# Nanobody design against a RelE/ParE family toxin

The target is a type II toxin-antitoxin system RelE/ParE family toxin from Phenylobacterium.

Target sequence: MKVLISGPAQSDLRAAFEFLREHNPRTAFAQMDDLLATIRGLEDLSARGRLGRIAGTRELVARTGHVIAYLLRADAVVILRIRHGRQDWPA

Starting nanobody, numbered sequentially along the chain: EVQLVESGGGLVQAGGSLRLFCAASGFTLSDYFMAWLRQAPGKRREWVALIDIFGIKFYADSVKDRFTISRDNAKNTVSLQMNSLKPEDTAIYFCARINSRERDLWGQGTQVTVSS

Predicted complex (target, then binder):
Amino acid sequence: MKVLISGPAQSDLRAAFEFLREHNPRTAFAQMDDLLATIRGLEDLSARGRLGRIAGTRELVARTGHVIAYLLRADAVVILRIRHGRQDWPA
Amino acid sequence: EVQLVESGGGLVQAGGSLRLFCAASGFTLSDYFMAWLRQAPGKRREWVALIDIFGIKFYADSVKDRFTISRDNAKNTVSLQMNSLKPEDTAIYFCARINSRERDLWGQGTQVTVSS
Repeated sequence: MKVLISGPAQSDLRAAFEFLREHNPRTAFAQMDDLLATIRGLEDLSARGRLGRIAGTRELVARTGHVIAYLLRADAVVILRIRHGRQDWPA
Repeated sequence: EVQLVESGGGLVQAGGSLRLFCAASGFTLSDYFMAWLRQAPGKRREWVALIDIFGIKFYADSVKDRFTISRDNAKNTVSLQMNSLKPEDTAIYFCARINSRERDLWGQGTQVTVSS
């Protein structure tokens, strides 16, 4: 299965990297590499995420604490959003 | 055997442009998170631009909208188009493969000098 990164998810990745560079500059590259590798792994194990809050979606928690929300199509995994853990709950 | 070689540096007037190239041998660079960094005299090495395994591009604020990172998978190269150059961009520019699992791989660097 191919992994496709949606426009919103691309923006989320950029925001995540900016945040990591600001707060953990020494580890930002390694954490991004780990997050990207986790997303890439969905090519082989696309159903490994748990069922998401929104019907038809799945969620996978990366070691960085990011939640990857995605959906499965017949021939692709579509990454919808990538957000910080639940502590970043919007008010 | 695994190697990065930068090229394309030189002397240019402020407001000018240069294109840097980084050729990889011994590995497929599109499988890796690839970066350009730079080091000016008396300063710490700083990140400039990167391109990830999905082709998503990231830039430091100081170069955003002026520099463009690109990858040519057929030639196994990554490049940096630098426009609207400023004297503050004067540095040795390095291409790098940096990840959490393997030893960092760096080129020898290419000098960019921007005269006022």

All structures and binding changes here are computed predictions, not experimental observations.

## Design 1

How does the starting nanobody respond to L50I, F54I, I56V and S100A?

Result: The design ranks far lower and has no reliable pose. In the starting CDR2, L50 contacts target F17 and F29, I56 meets target I5 and Q10, and F54 covers target V3, I5, L36, I39 and R40. Smaller residues may underfill these surfaces, while alanine lacks the hydroxyl of CDR3's S100, which hydrogen-bonds to target D33.

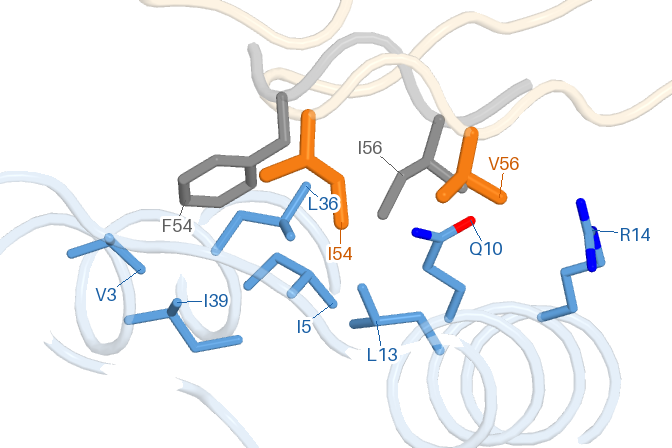
F54I and I56V near target V3, I5, Q10 and L36, with old side chains gray, new ones orange and target residues blue. These views use one predicted model apiece and draw its polar contacts as dashes; the text follows the consensus of the predictions, so the two can differ.

## Design 2

What do F33R, L50F, I53L and S100D do to the starting nanobody?

Result: They are predicted to diminish binding greatly, and no dependable pose emerges. Arginine brings charge to a CDR1 position that rests on hydrophobic target F29, M32 and L36. Aspartate at binder position 100 may also repel target D33.

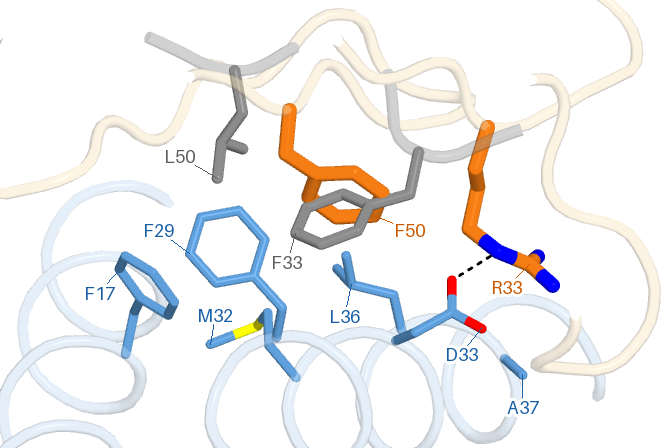
F33R and L50F with target F17, F29, M32 and L36.

## Design 3

How does the starting nanobody fare with F33G, I53V, I56M and R101G?

Result: It ranks far higher and becomes the best design so far, carrying all four substitutions forward. The pose shifts. G33 gives up the phenylalanine's contacts and only grazes target D33, while G101 makes a backbone hydrogen bond to D33 where arginine had no steady contact. V53 stays against target R40, and flexible M56 reaches target Q10, L13 and R14.

Elsewhere, binder D31 gains a salt bridge with target R40, and binder W47 trades target F17 and R21 for A30. Removing bulk may let the loops settle differently, but no substitution can be credited alone.

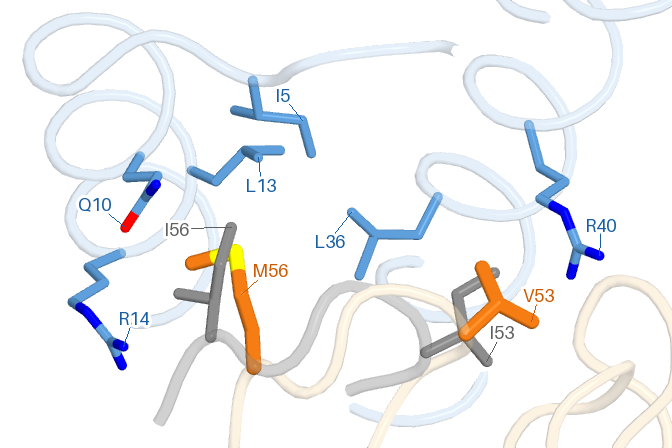
I56M and I53V with target Q10, L13, R14 and R40.

## Design 4

What happens when the best design so far takes S30E, F58G, Y59T and I98P?

Result: A steep drop in rank follows, with no trustworthy pose. Binder F58 lies against target F17, F29, M32 and L36, so glycine probably leaves this hydrophobic patch bare. Proline may also distort CDR3 where I98 meets target D33.

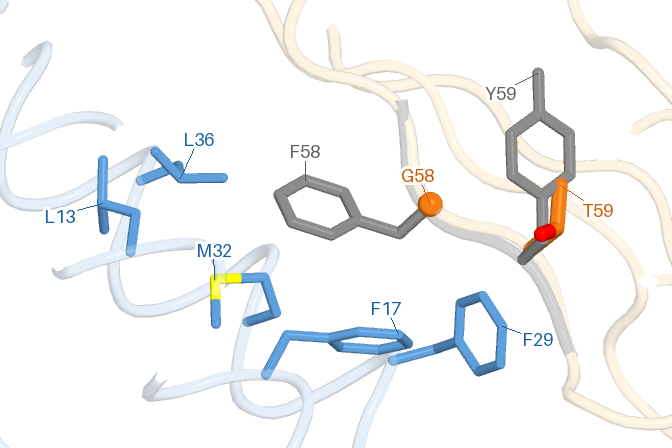
F58G and Y59T laid onto the earlier pose, with target F17, F29, M32 and L36.

## Design 5

What is the effect of V53E, F54I, M56V and Y59D?

Result: The set is predicted to diminish binding sharply, and the pose is uncertain. Acids at binder positions 53 and 59 might seem suited to nearby target R40 and R21. However, the design also loses the F54 ring and shortens M56, plausibly sacrificing packing around target I5 and L13.

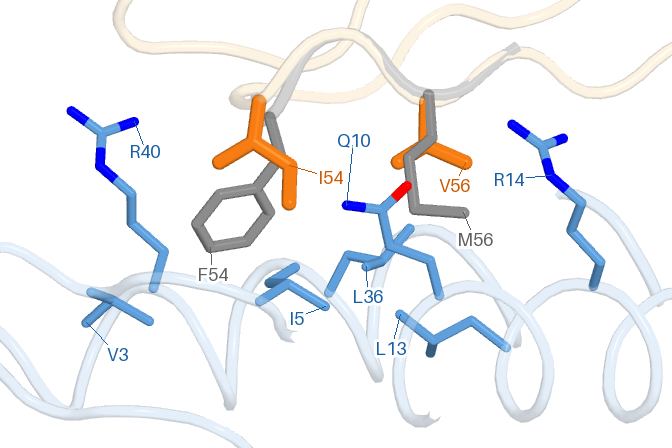
F54I and M56V laid onto the earlier pose, with target V3, I5, L13 and L36.

## Design 6

Where do L50Q, V53T, F58D and S100V leave the design?

Result: It ranks far below the best design so far, without a credible pose. The first three make hydrophobic positions polar, most drastically by placing aspartate against target F17, F29, M32 and L36. Binder S100 bonds to target D33 through the backbone, which branched valine could keep in principle but might crowd.

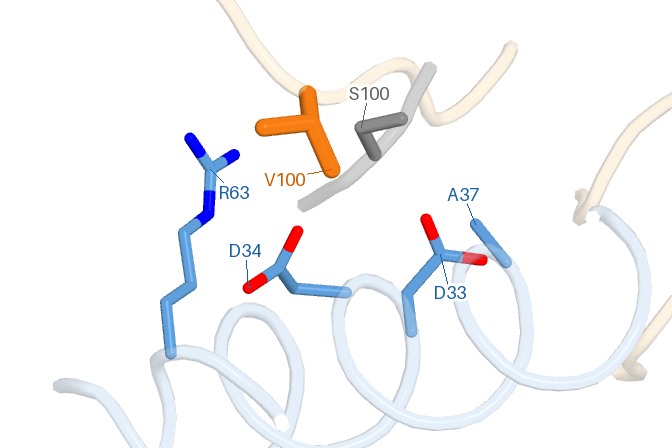
S100V laid onto the earlier pose, with target D33, D34, A37 and R63.

## Design 7

What follows from V53D with G101F?

Result: Predicted binding is greatly diminished, and no pose is reliable. Aspartate replaces the nonpolar contact of binder V53 with target R40. Phenylalanine adds bulk where binder G101 bonds to target D33, and may obstruct that close approach. Either could be responsible.

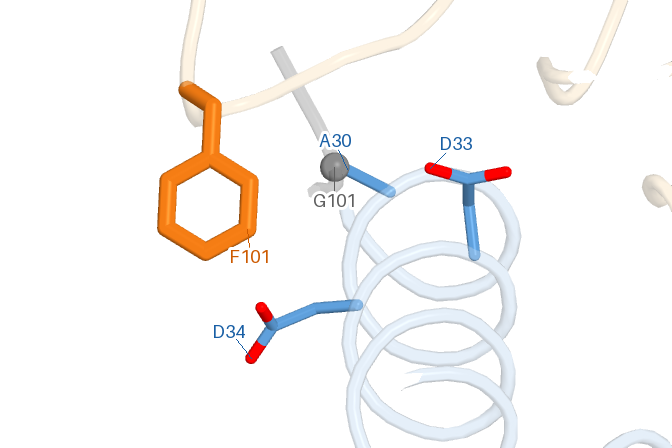
G101F laid onto the earlier pose, with target A30, D33 and D34.

## Design 8

How do S30D, F54S, M56I and F58L compare with the best design so far?

Result: They rank much lower and yield no convincing pose. The aromatic rings at binder positions 54 and 58 disappear together. Serine is small and polar, and leucine lacks a ring's broad face, so poorer coverage of the target's hydrophobic surface is a likely cause.

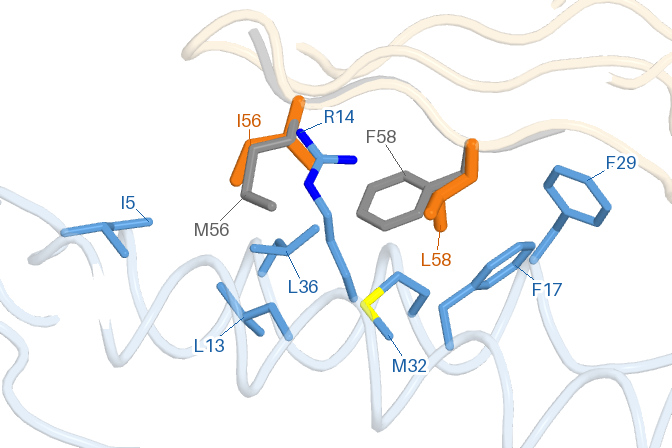
F58L and M56I laid onto the earlier pose, with target L13, F17, F29 and M32.

## Design 9

What comes of D52A and K57T in CDR2?

Result: The pair is predicted to boost binding, and both carry forward in the new best design so far. A52 keeps the aspartate's contact with target L36, which binder V53 now touches too. T57 preserves the backbone hydrogen bond to target R14. Alanine probably suits a leucine neighbour better than a charge does, and removing lysine may ease repulsion from R14. Their separate contributions are unknown.

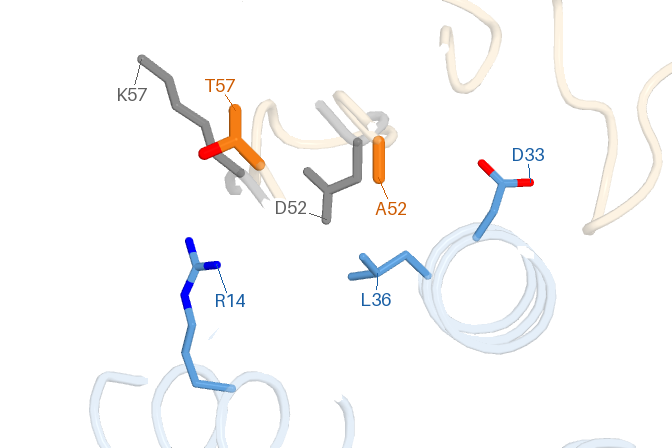
D52A and K57T with target R14, D33 and L36.

## Design 10

How does this design respond to G33S, F58Y, Y59D and N99F?

Result: It ranks far lower. S33 adds a hydrogen bond to target D33, but binder S100 loses its backbone bond there. Y58 keeps target F17 and M32 and gains R14, yet leaves F29 and L36, suggesting that its hydroxyl fits the hydrophobic patch poorly. D59 retains the backbone bond to target R21, and F99, like the asparagine, only brushes target D33.

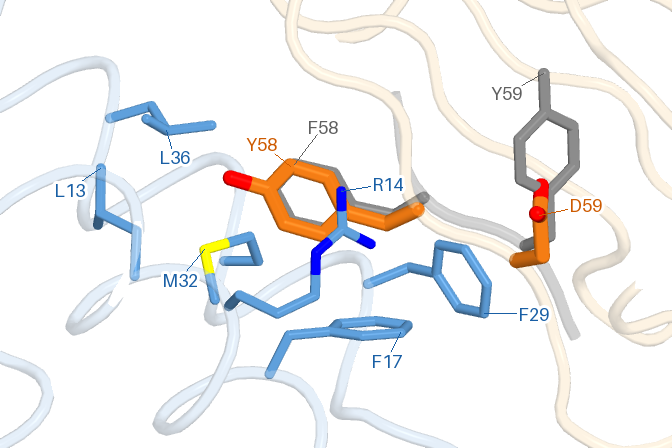
F58Y and Y59D with target R14, F17, F29 and L36.

## Design 11

What do T57Y and F58Y do together?

Result: These tyrosines are predicted to diminish binding markedly, leaving the pose unresolved. One adds bulk beside the binder's backbone bond to target R14. The other again brings a hydroxyl to the patch around target F29, consistent with a preference for phenylalanine, though the paired change prevents proof.

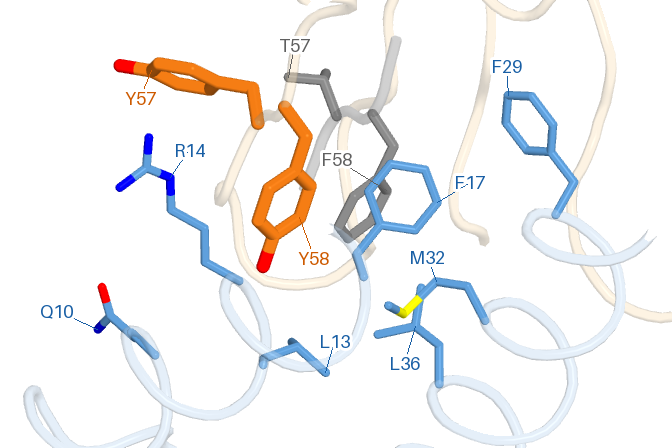
F58Y and T57Y with target R14, F17, F29 and M32.

## Design 12

How do G33S, F54Y, T57Q and S100Q fare?

Result: The design falls far down the ranking. Y54 keeps target V3, I5 and R40 but loses L36 and I39. S33 again bonds to target D33, and Q57 keeps the backbone bond to target R14. Q100 holds target D33 and touches A37 but lets go of R63. Binder D31 also loses its salt bridge with target R40, so the losses seem to outweigh the gains.

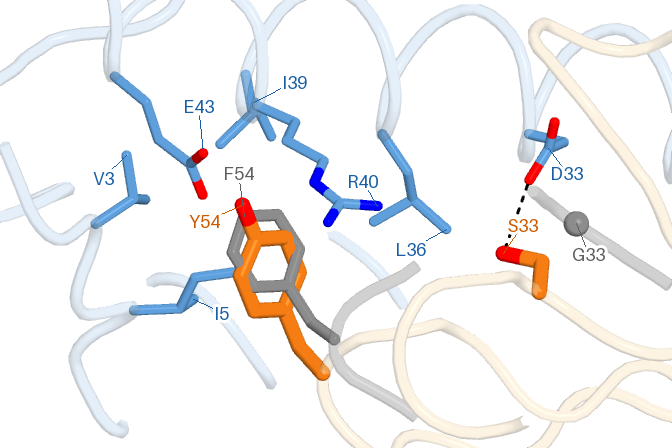
F54Y and G33S with target V3, I5, D33, L36 and I39.

## Design 13

What is the outcome of Y32I, T57R, F58V and G101S?

Result: It ranks much lower, with no dependable pose. Binder Y32 has no steady target contact to lose. Valine probably underfills the site of binder F58, R57 may repel target R14, and S101 could disturb the backbone bond to target D33.

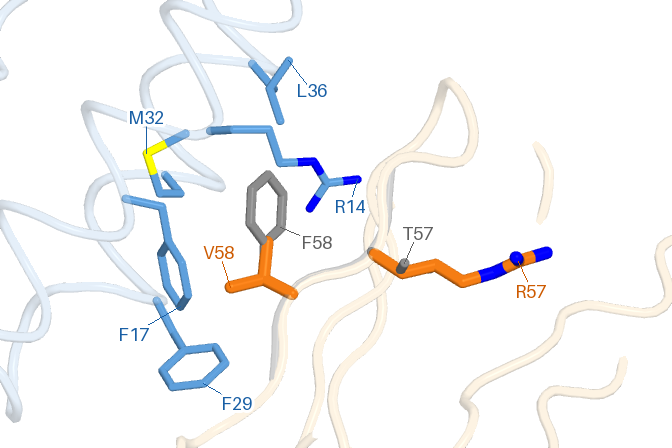
F58V and T57R laid onto the earlier pose, with target R14, F17, F29 and M32.

## Design 14

What happens with L50R and T57I?

Result: Together they are predicted to diminish binding substantially. R50 stays against target F29 and forms a salt bridge with target D33, while I57 keeps the backbone bond to target R14. However, binder W47, A52 and F58 lose target A30, L36 and M32, respectively. Accommodating arginine may disrupt the surrounding packing, although isoleucine could contribute.

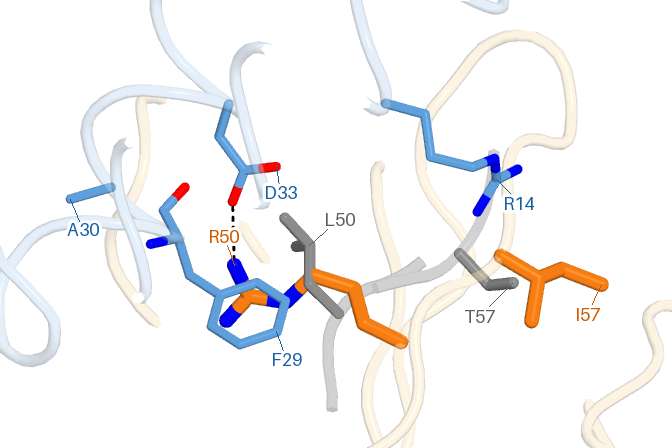
L50R and T57I with target R14, F29, A30 and D33.

## Design 15

What do S30P and G33L in CDR1 bring?

Result: The design ranks far lower, and its pose shifts. Proline, which has no backbone NH, barely reaches target R40, where binder S30 made a backbone hydrogen bond. L33 presses on target D33. Binder W47 and L50 regain their original contacts with target F17, while binder A52 loses target L36. Bulk at binder position 33 may push the interface back toward its starting arrangement.

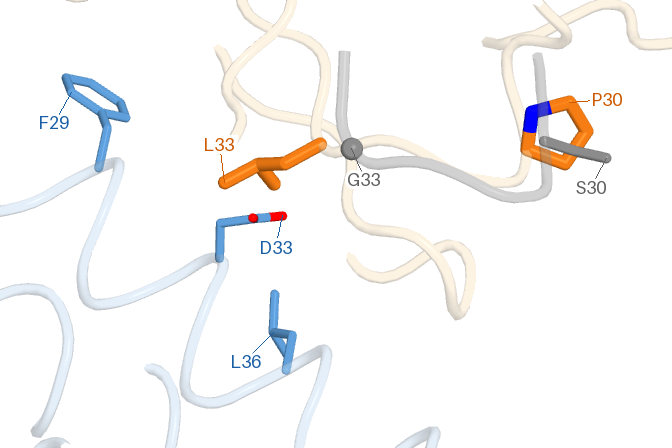
G33L and S30P with target F29, D33 and L36.

## Design 16

How do F54Y and T57E affect the best design so far?

Result: Predicted binding is much diminished. Y54 gains a hydrogen bond to target E43 but again loses L36 and I39. E57 keeps the backbone bond to target R14 without adding a salt bridge. Binder D31 loses its salt bridge with target R40, and binder S100 its bond to target R63. The recurring losses suggest that tyrosine sits differently from phenylalanine, though it is never tested alone.

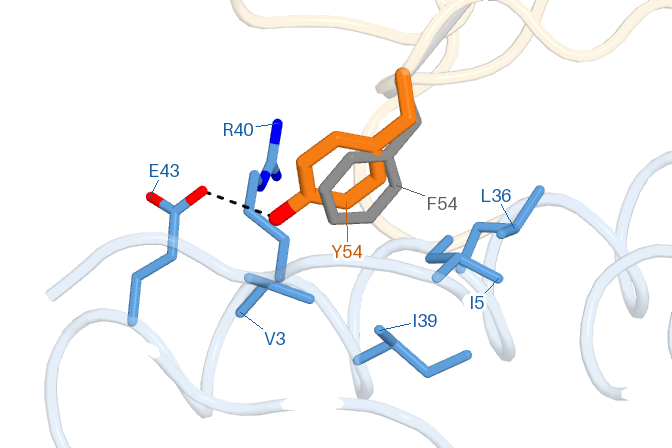
F54Y with target V3, I5, L36, I39 and E43.

## The final design and what the target favors

Design 9 is the overall best. It carries F33G, D52A, I53V, I56M, K57T and R101G, ranks far higher than the start, and has a confidently predicted interface.

Final sequence: EVQLVESGGGLVQAGGSLRLFCAASGFTLSDYGMAWLRQAPGKRREWVALIAVFGMTFYADSVKDRFTISRDNAKNTVSLQMNSLKPEDTAIYFCARINSGERDLWGQGTQVTVSS

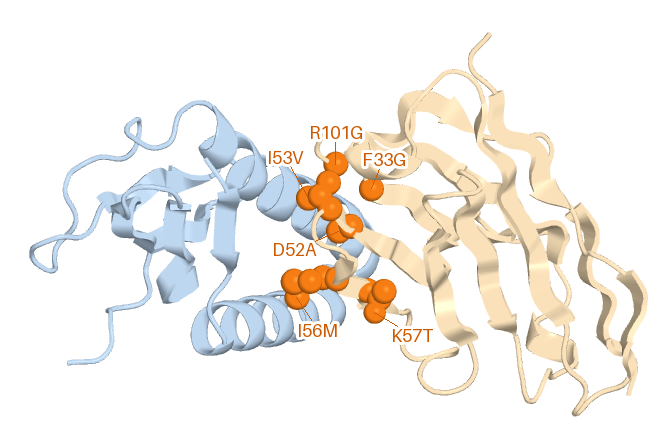
The whole final complex, with the target pale blue, the binder pale orange and side chains that differ from the start as orange spheres.

The predictions favor a hydrophobic CDR2 built around two phenylalanines. Binder F54 covers target V3, I5, L36, I39 and R40, and binder F58 covers target F17, F29, M32 and L36. Every design replacing either ranks far lower, even with tyrosine, though always alongside other substitutions. Nonpolar binder residues surround them: W47 and L50 on target F29, small A52 and V53 on target L36, and M56 on target L13.

Near target D33, the predictions favor little bulk: glycine at binder positions 33 and 101, and serine at 100. Many polar contacts use the backbone, linking binder S100 and G101 to target D33, and binder S30, T57 and Y59 to target R40, R14 and R21, respectively. Small, neutral threonine appears to suit position 57. At the edges, acidic binder D31 and D61 pair with target R40 and R21.

The predictions argue against adding charge or hydroxyls to the hydrophobic patches, crowding target D33, or accepting a new hydrogen bond or salt bridge at the expense of existing packing.